# Antibody contacts at a charged and nonpolar site on a PqqD family protein

Burying a charged side chain costs it its water, so a binder covering a mixed surface must supply polar partners while also fitting the nonpolar groups between them. The target, a PqqD family protein from a Paludibacteraceae bacterium, posed this problem to an antibody Fv. All structures and effects on binding described here were predicted rather than measured, and they may be mistaken.

Target sequence: MKIRIKSDIALSKTGFVFNPQTGESFSLNPMGSEIFCLLRDGFSTEEVVKIITDRFDVSAHSFSTDLDDFVAMLRRYELTDEA

Starting Fv: VH: EVQLQESGPSLVKPSQTLSLTCSVTGDLSYLEKSSWIRKFPGNKLEYMGYISSSGRTEYHPSLKSRISITRDTSKNQYYLQLNSVTTEDTATYYCASKSLFVWGAGTTVTVSS VL: DIVLTQSPATLSVTPGDSVSLSCRASQSVDILLHWYQQKSHESPRLLIKYARQRDSGIPSRFSGSGSGTDFTLSINSVETEDFGMYFCQQSSGGTSTFGGGTKLEIK

Backbone model:
Amino acid sequence: MKIRIKSDIALSKTGFVFNPQTGESFSLNPMGSEIFCLLRDGFSTEEVVKIITDRFDVSAHSFSTDLDDFVAMLRRYELTDEA
Amino acid sequence: EVQLQESGPSLVKPSQTLSLTCSVTGDLSYLEKSSWIRKFPGNKLEYMGYISSSGRTEYHPSLKSRISITRDTSKNQYYLQLNSVTTEDTATYYCASKSLFVWGAGTTVTVSS
Amino acid sequence: DIVLTQSPATLSVTPGDSVSLSCRASQSVDILLHWYQQKSHESPRLLIKYARQRDSGIPSRFSGSGSGTDFTLSINSVETEDFGMYFCQQSSGGTSTFGGGTKLEIK
């Protein structure tokens, strides 16, 4: 599944995220910032799972659940473009 | 940022064990998989294996009978042992972080009488 | 073992030319294919990870494409600092492997 991050969403080096359409901001931890960047670079959620399990000692099942939660959060904060 | 540095002898005799140390400094937040790679004369690269943060190892099949990769997490060091070396093990040895795609400077080891 | 075959073995070009380097895998590696540059007496430098993601600080003239078994590294308008060796690496199997390299040299 491909997730389209809105083009005007800002992510800082420290993980600060600002949505100019809603005026809301929040912080991502380092793992969250990496997932955000991978999705913004056009990797599908399936590809993100492969990338993270390639780099880190985590199971695909455990990480897939965390990624689903992360995507749900992105949608809740209106950071994604819906088709 | 993360820095890796290899250390060990530059000359080893045939049939001996080659022992190298990789020292890691800097931001270690995501340093999960550490690996050893070597470059032979003639620019051929060989991935030797890795060790994960949980201690799991994976080795190149051709080296499995004589390689050992270990770590000391309190020192942030990784170790390579390659038993029963021959002149064909002459190479530049690199440690690298698989998680961060960072390589050390490399150390050249010659196996010679 | 997953064999990575790089072609051509040598590319002779003039600065300003655009080039493509090929890496072909003996079986699918999905997107787990990475590109490195190595100049004489230096450590390998990561250029592209996961087939198409430029590493931080890599100039935009470098790009990667492909998935599965057929991968390309493209250099748009080669600069004098780009001459050296280029290697692909796969991380799909339990044991990673490297291609034999492509030498990029001045014509």

Residues were numbered sequentially along each chain. Each variant was made from the running best, initially the starting Fv, and compared with it.

## The light-chain face and the heavy-chain rim

Light-chain L32T was expected to leave affinity about unchanged. In CDR-L1, leucine had rested against target D54, which the smaller threonine only grazed. Light-chain Y50 gained packing against that aspartate, perhaps compensating. The mutation was not kept.

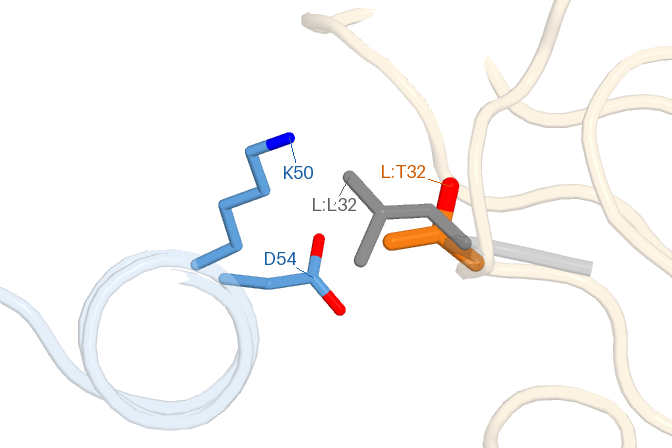
Light-chain L32T near target K50 and D54, with the old side chain in gray, the new one in orange and target residues in blue. These views use one predicted model apiece and draw its polar contacts as dashes; a bond that most other predictions lack is treated as absent in the text.

Heavy-chain S54N with light-chain R52Y and Q53Y was expected to reduce affinity greatly. In CDR-L2, the arginine's salt bridge to target E47 and hydrogen bond to the G42 backbone disappeared, as did the glutamine's hydrogen bond to target D41. In CDR-H2, asparagine lost the serine's bond to target D57. Packing by light-chain Y53 apparently could not make up for these polar losses.

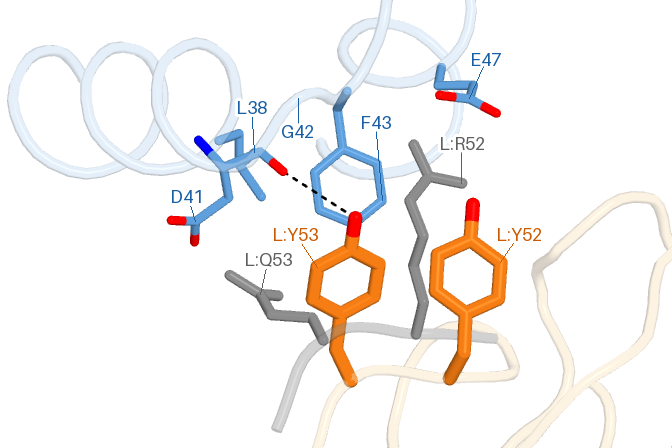
Light-chain Q53Y and R52Y beside target L38, D41, G42, F43 and E47.

Little change in affinity was expected from heavy-chain Y30L, S53Y and R56K, which were not retained. None of the new side chains held a steady target contact. The original tyrosine's contacts with target P30, M31 and F56 vanished along with the arginine's salt bridge to D57, suggesting that this rim tolerated change.

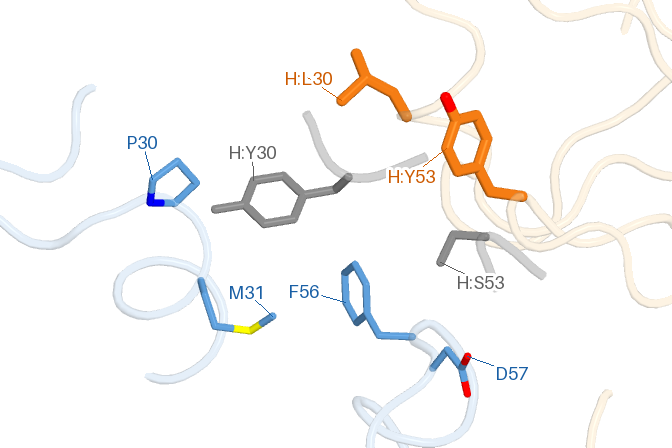
Heavy-chain Y30L and S53Y with target P30, M31, F56 and D57.

Light-chain Q53R and S56W together were expected to leave affinity much the same. Arginine replaced a hydrogen bond to target D41 with salt bridges to E34 and D41, while tryptophan, like the serine before it, found no steady partner. The contacts did not explain the lack of benefit, and the pair was set aside.

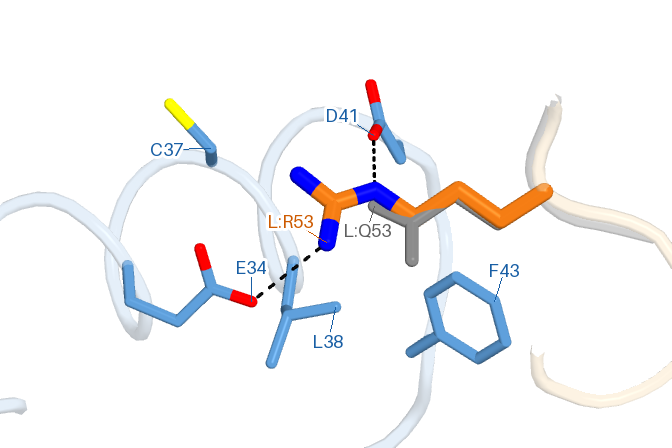
Light-chain Q53R among target E34, C37, L38, D41 and F43.

Light-chain Q53T was expected to reduce affinity. Glutamine had hydrogen-bonded to target D41 and lain against F43, but threonine scarcely reached either, probably because it was too short. Nearby, light-chain Y50 also lost its bond to target D54 and its packing against R55.

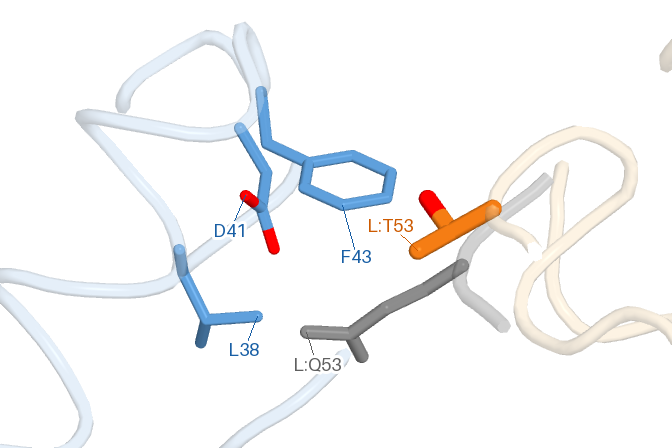
Light-chain Q53T near target L38, D41 and F43.

## Loops around target D54 and R55

A large reduction in affinity was expected from heavy-chain S99N with light-chain L32G. The CDR-H3 serine had made backbone-mediated hydrogen bonds with target R55 and touched F56, whereas asparagine only brushed R55. Glycine removed the leucine's contact with target D54, and light-chain S91 lost its bond to the same residue. Either mutation could have loosened this region.

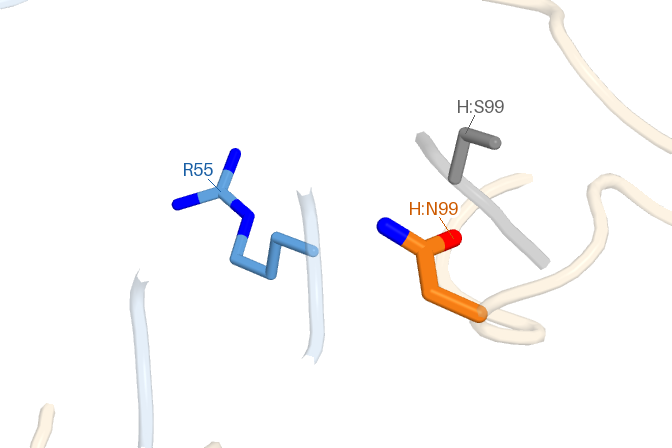
Heavy-chain S99N beside target R55, with the old binder laid onto the new pose.

Light-chain Y50L and S91R were expected to reduce affinity sharply. The tyrosine had contacted target F43, I51 and R55, and both it and the CDR-L3 serine had hydrogen-bonded to target D54. Leucine offered neither ring nor hydroxyl, and arginine needed much more room than serine. The variant could not be placed reliably, so these explanations remained tentative.

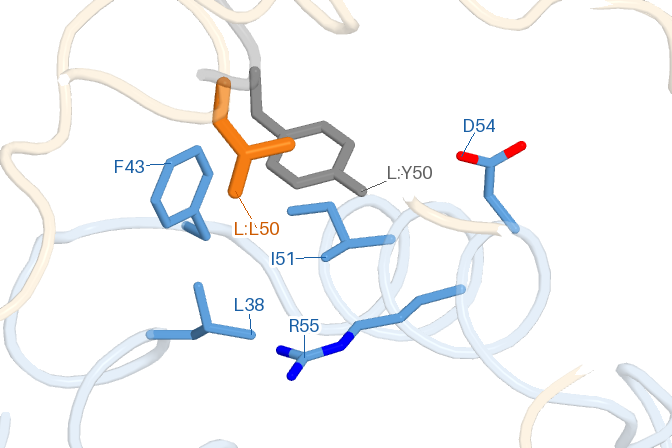
Light-chain Y50L with target L38, F43, I51, D54 and R55.

For light-chain D30W with L32Y, the expected effect was a large reduction in affinity. Aspartate had formed a salt bridge with target K50, and leucine had touched D54. Two aromatic rings may have crowded CDR-L1, but no dependable binding geometry emerged to show this.

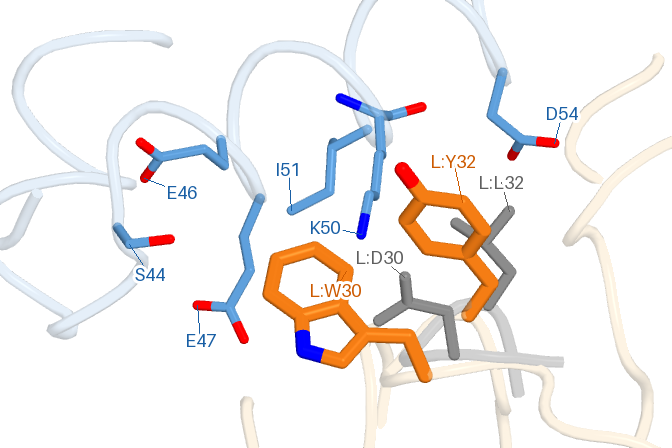
Light-chain L32Y and D30W laid onto the earlier design's pose, near target S44, E46, E47, K50, I51 and D54.

Heavy-chain F101S combined with light-chain Y50K and S91T was expected to reduce affinity greatly. The variant removed two rings that had flanked target R55 and altered two hydrogen-bond partners of D54. Its placement was uncertain, and the loss could not be assigned to one mutation. The starting Fv remained the running best.

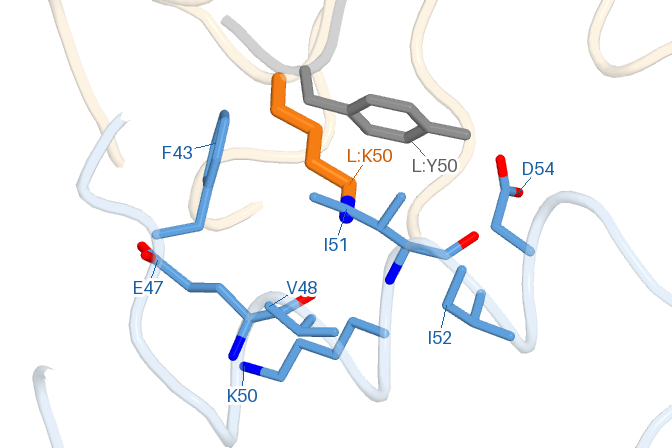
Light-chain Y50K laid onto the earlier design's pose, near target F43, E47, I51 and D54.

## The surface from target D41 to R55

Heavy-chain L31S with light-chain I31R was expected to enhance affinity, and this variant became the running best. Isoleucine had lain against target E47 and I51. In a shifted pose, arginine instead formed a salt bridge with target D41, hydrogen-bonded to the D41 and G42 backbones and rested on F43, a plausible fit for a long, positively charged donor. The CDR-H1 serine only grazed target F56 and D57, where leucine had made no steady contact. Heavy-chain E32 gained a salt bridge to target R55, while light-chain D30 lost its bridge to target K50. The two mutations' contributions were not separated.

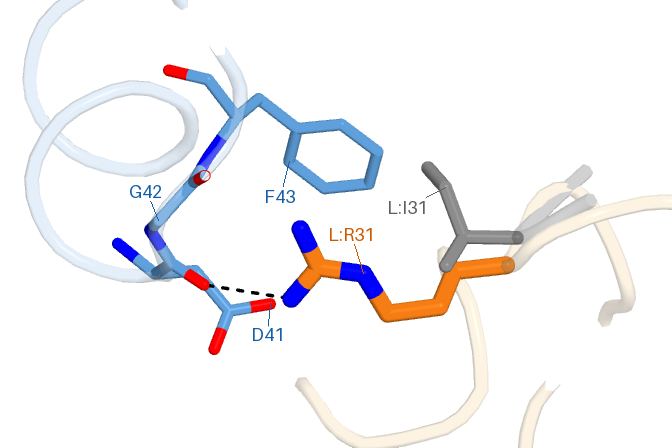
Light-chain I31R at target D41, G42 and F43, with the old binder laid onto the new pose.

Reduced affinity was expected for heavy-chain F101K. The CDR-H3 phenylalanine had packed against target R55, whereas lysine made no lasting contact. An aromatic face probably suited that arginine better than a second positive charge, and phenylalanine was retained.

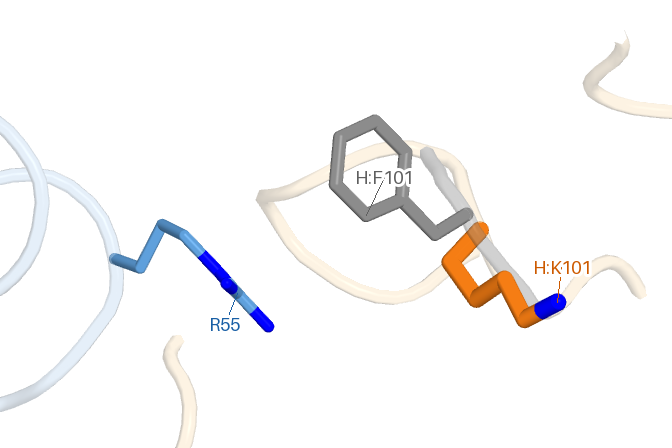
Heavy-chain F101K beside target R55.

Light-chain Q53R, now made alone, was expected to enhance affinity and was carried forward. Glutamine's hydrogen bonds to target D41 and the C37 backbone gave way to salt bridges with E34 and D41. Light-chain R31 gave up its own bridge to target D41, and light-chain L32 gained contact with target F43. The same two bridges had brought no benefit in the earlier double variant, so the effect probably depended on the shifted pose or the accompanying mutations.

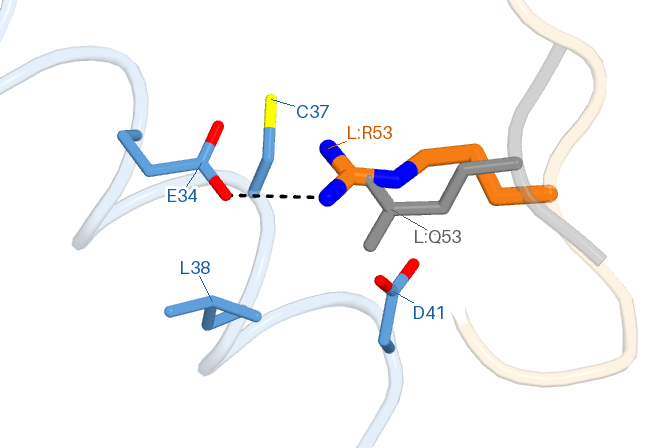
Light-chain Q53R with target E34, C37, L38 and D41.

## CDR-H3 and the surrounding loops

Heavy-chain R56S and L100W together with light-chain S56W were expected to enhance affinity, and all three entered the running best. Where leucine had lacked a steady partner, heavy-chain W100 reached target P30 and F56. Light-chain W56 covered target L11, S12 and K13, of which serine had only brushed the last. Heavy-chain position 56 made no steady contact before or after, while heavy-chain S31 gained a backbone hydrogen bond with target D57. The broad rings plausibly buried more surface, although neither was tested alone.

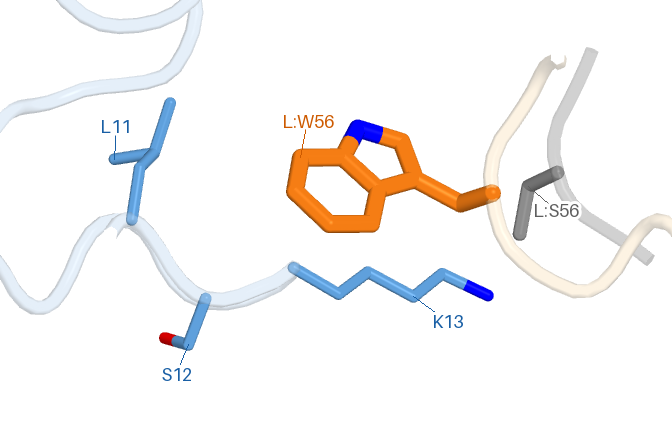
Light-chain S56W beside target L11, S12 and K13.

Heavy-chain S99H was expected to reduce affinity greatly. In the running best, serine made backbone-mediated hydrogen bonds with target R55 and touched F56. Histidine bonded to target D54 and lay against R55, but lost the serine's interactions. Together with the earlier asparagine variant, this suggested that only a small residue allowed the loop's close fit.

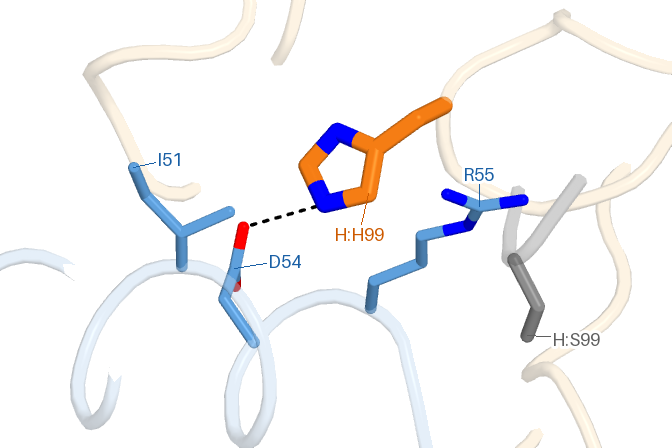
Heavy-chain S99H near target I51, D54 and R55, with the old binder laid onto the new pose.

The variant carrying heavy-chain E32W and S52I with light-chain R31K was expected to reduce affinity. Lysine kept the contacts with target F43 and the D41 backbone but lost the bond to G42, perhaps because it lacked arginine's spread of donors. Tryptophan and isoleucine met target D57 much as their predecessors had, although hydrogen bonding to that aspartate moved from heavy-chain S54 to heavy-chain S53. No single cause was isolated.

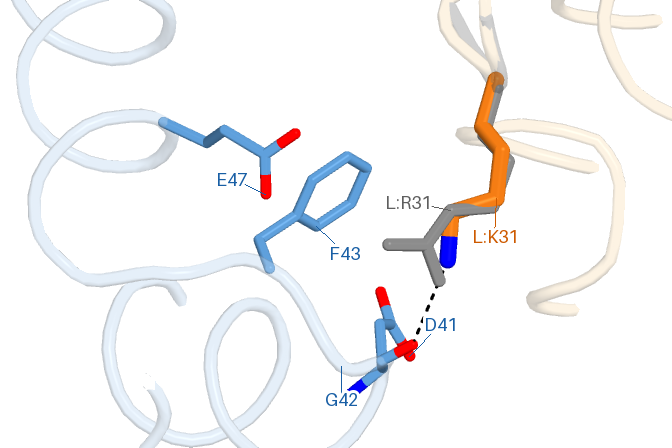
Light-chain R31K near target D41, G42, F43 and E47.

Heavy-chain S52D with light-chain Y50W was expected to reduce affinity sharply. Replacing serine with aspartate put a negative charge against target D57, and heavy-chain S54 lost its bonds there. Tryptophan preserved the tyrosine's packing against target L38, F43 and I51, but not its hydrogen bond to R55. Both repulsion and lost bonds may have contributed.

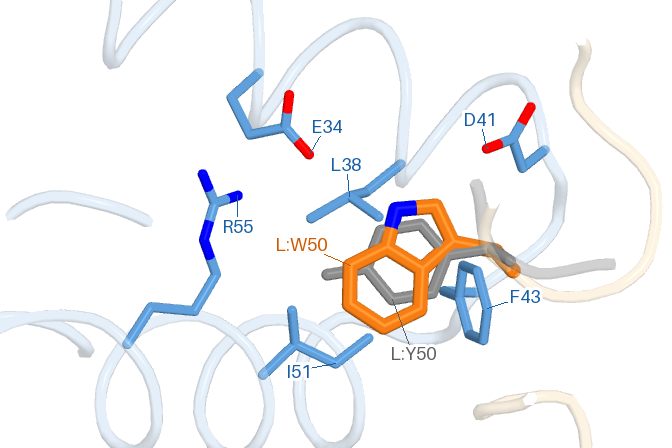
Light-chain Y50W among target E34, L38, D41, F43, I51 and R55.

## The whole interface

The best design overall carried heavy-chain L31S, R56S and L100W with light-chain I31R, Q53R and S56W. Together these were expected to enhance affinity greatly over the starting Fv, and the interface was modelled with confidence.

Final Fv: VH: EVQLQESGPSLVKPSQTLSLTCSVTGDLSYSEKSSWIRKFPGNKLEYMGYISSSGSTEYHPSLKSRISITRDTSKNQYYLQLNSVTTEDTATYYCASKSWFVWGAGTTVTVSS VL: DIVLTQSPATLSVTPGDSVSLSCRASQSVDRLLHWYQQKSHESPRLLIKYARRRDWGIPSRFSGSGSGTDFTLSINSVETEDFGMYFCQQSSGGTSTFGGGTKLEIK

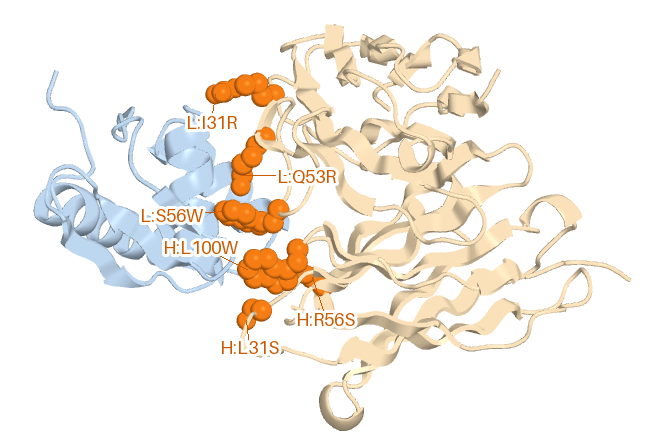
The final complex, with the target in pale blue, the binder in pale orange and side chains that differ from the start as orange spheres.

At the centre of the site, the predictions favored a small serine at heavy-chain 99 and an aromatic ring at heavy-chain 101, both against target R55. They also favored tyrosine at light-chain 50, which combined nonpolar packing with a hydrogen bond. Heavy-chain K33 and K98 engaged target D54 but were never varied.

Around this centre, the favored designs had arginines at light-chain 31 and 53, serving the target's D41–G42 backbone and its E34 and D41 carboxylates, respectively. Tryptophans at heavy-chain 100 and light-chain 56 extended the packing, and small neutral residues surrounded target D57. Several of these preferences rested on combined mutations.

The predictions disfavored enlarging heavy-chain 99, putting lysine at heavy-chain 101 and shortening light-chain 53. Less directly, they argued against replacing light-chain Y50 or setting an acid beside target D57.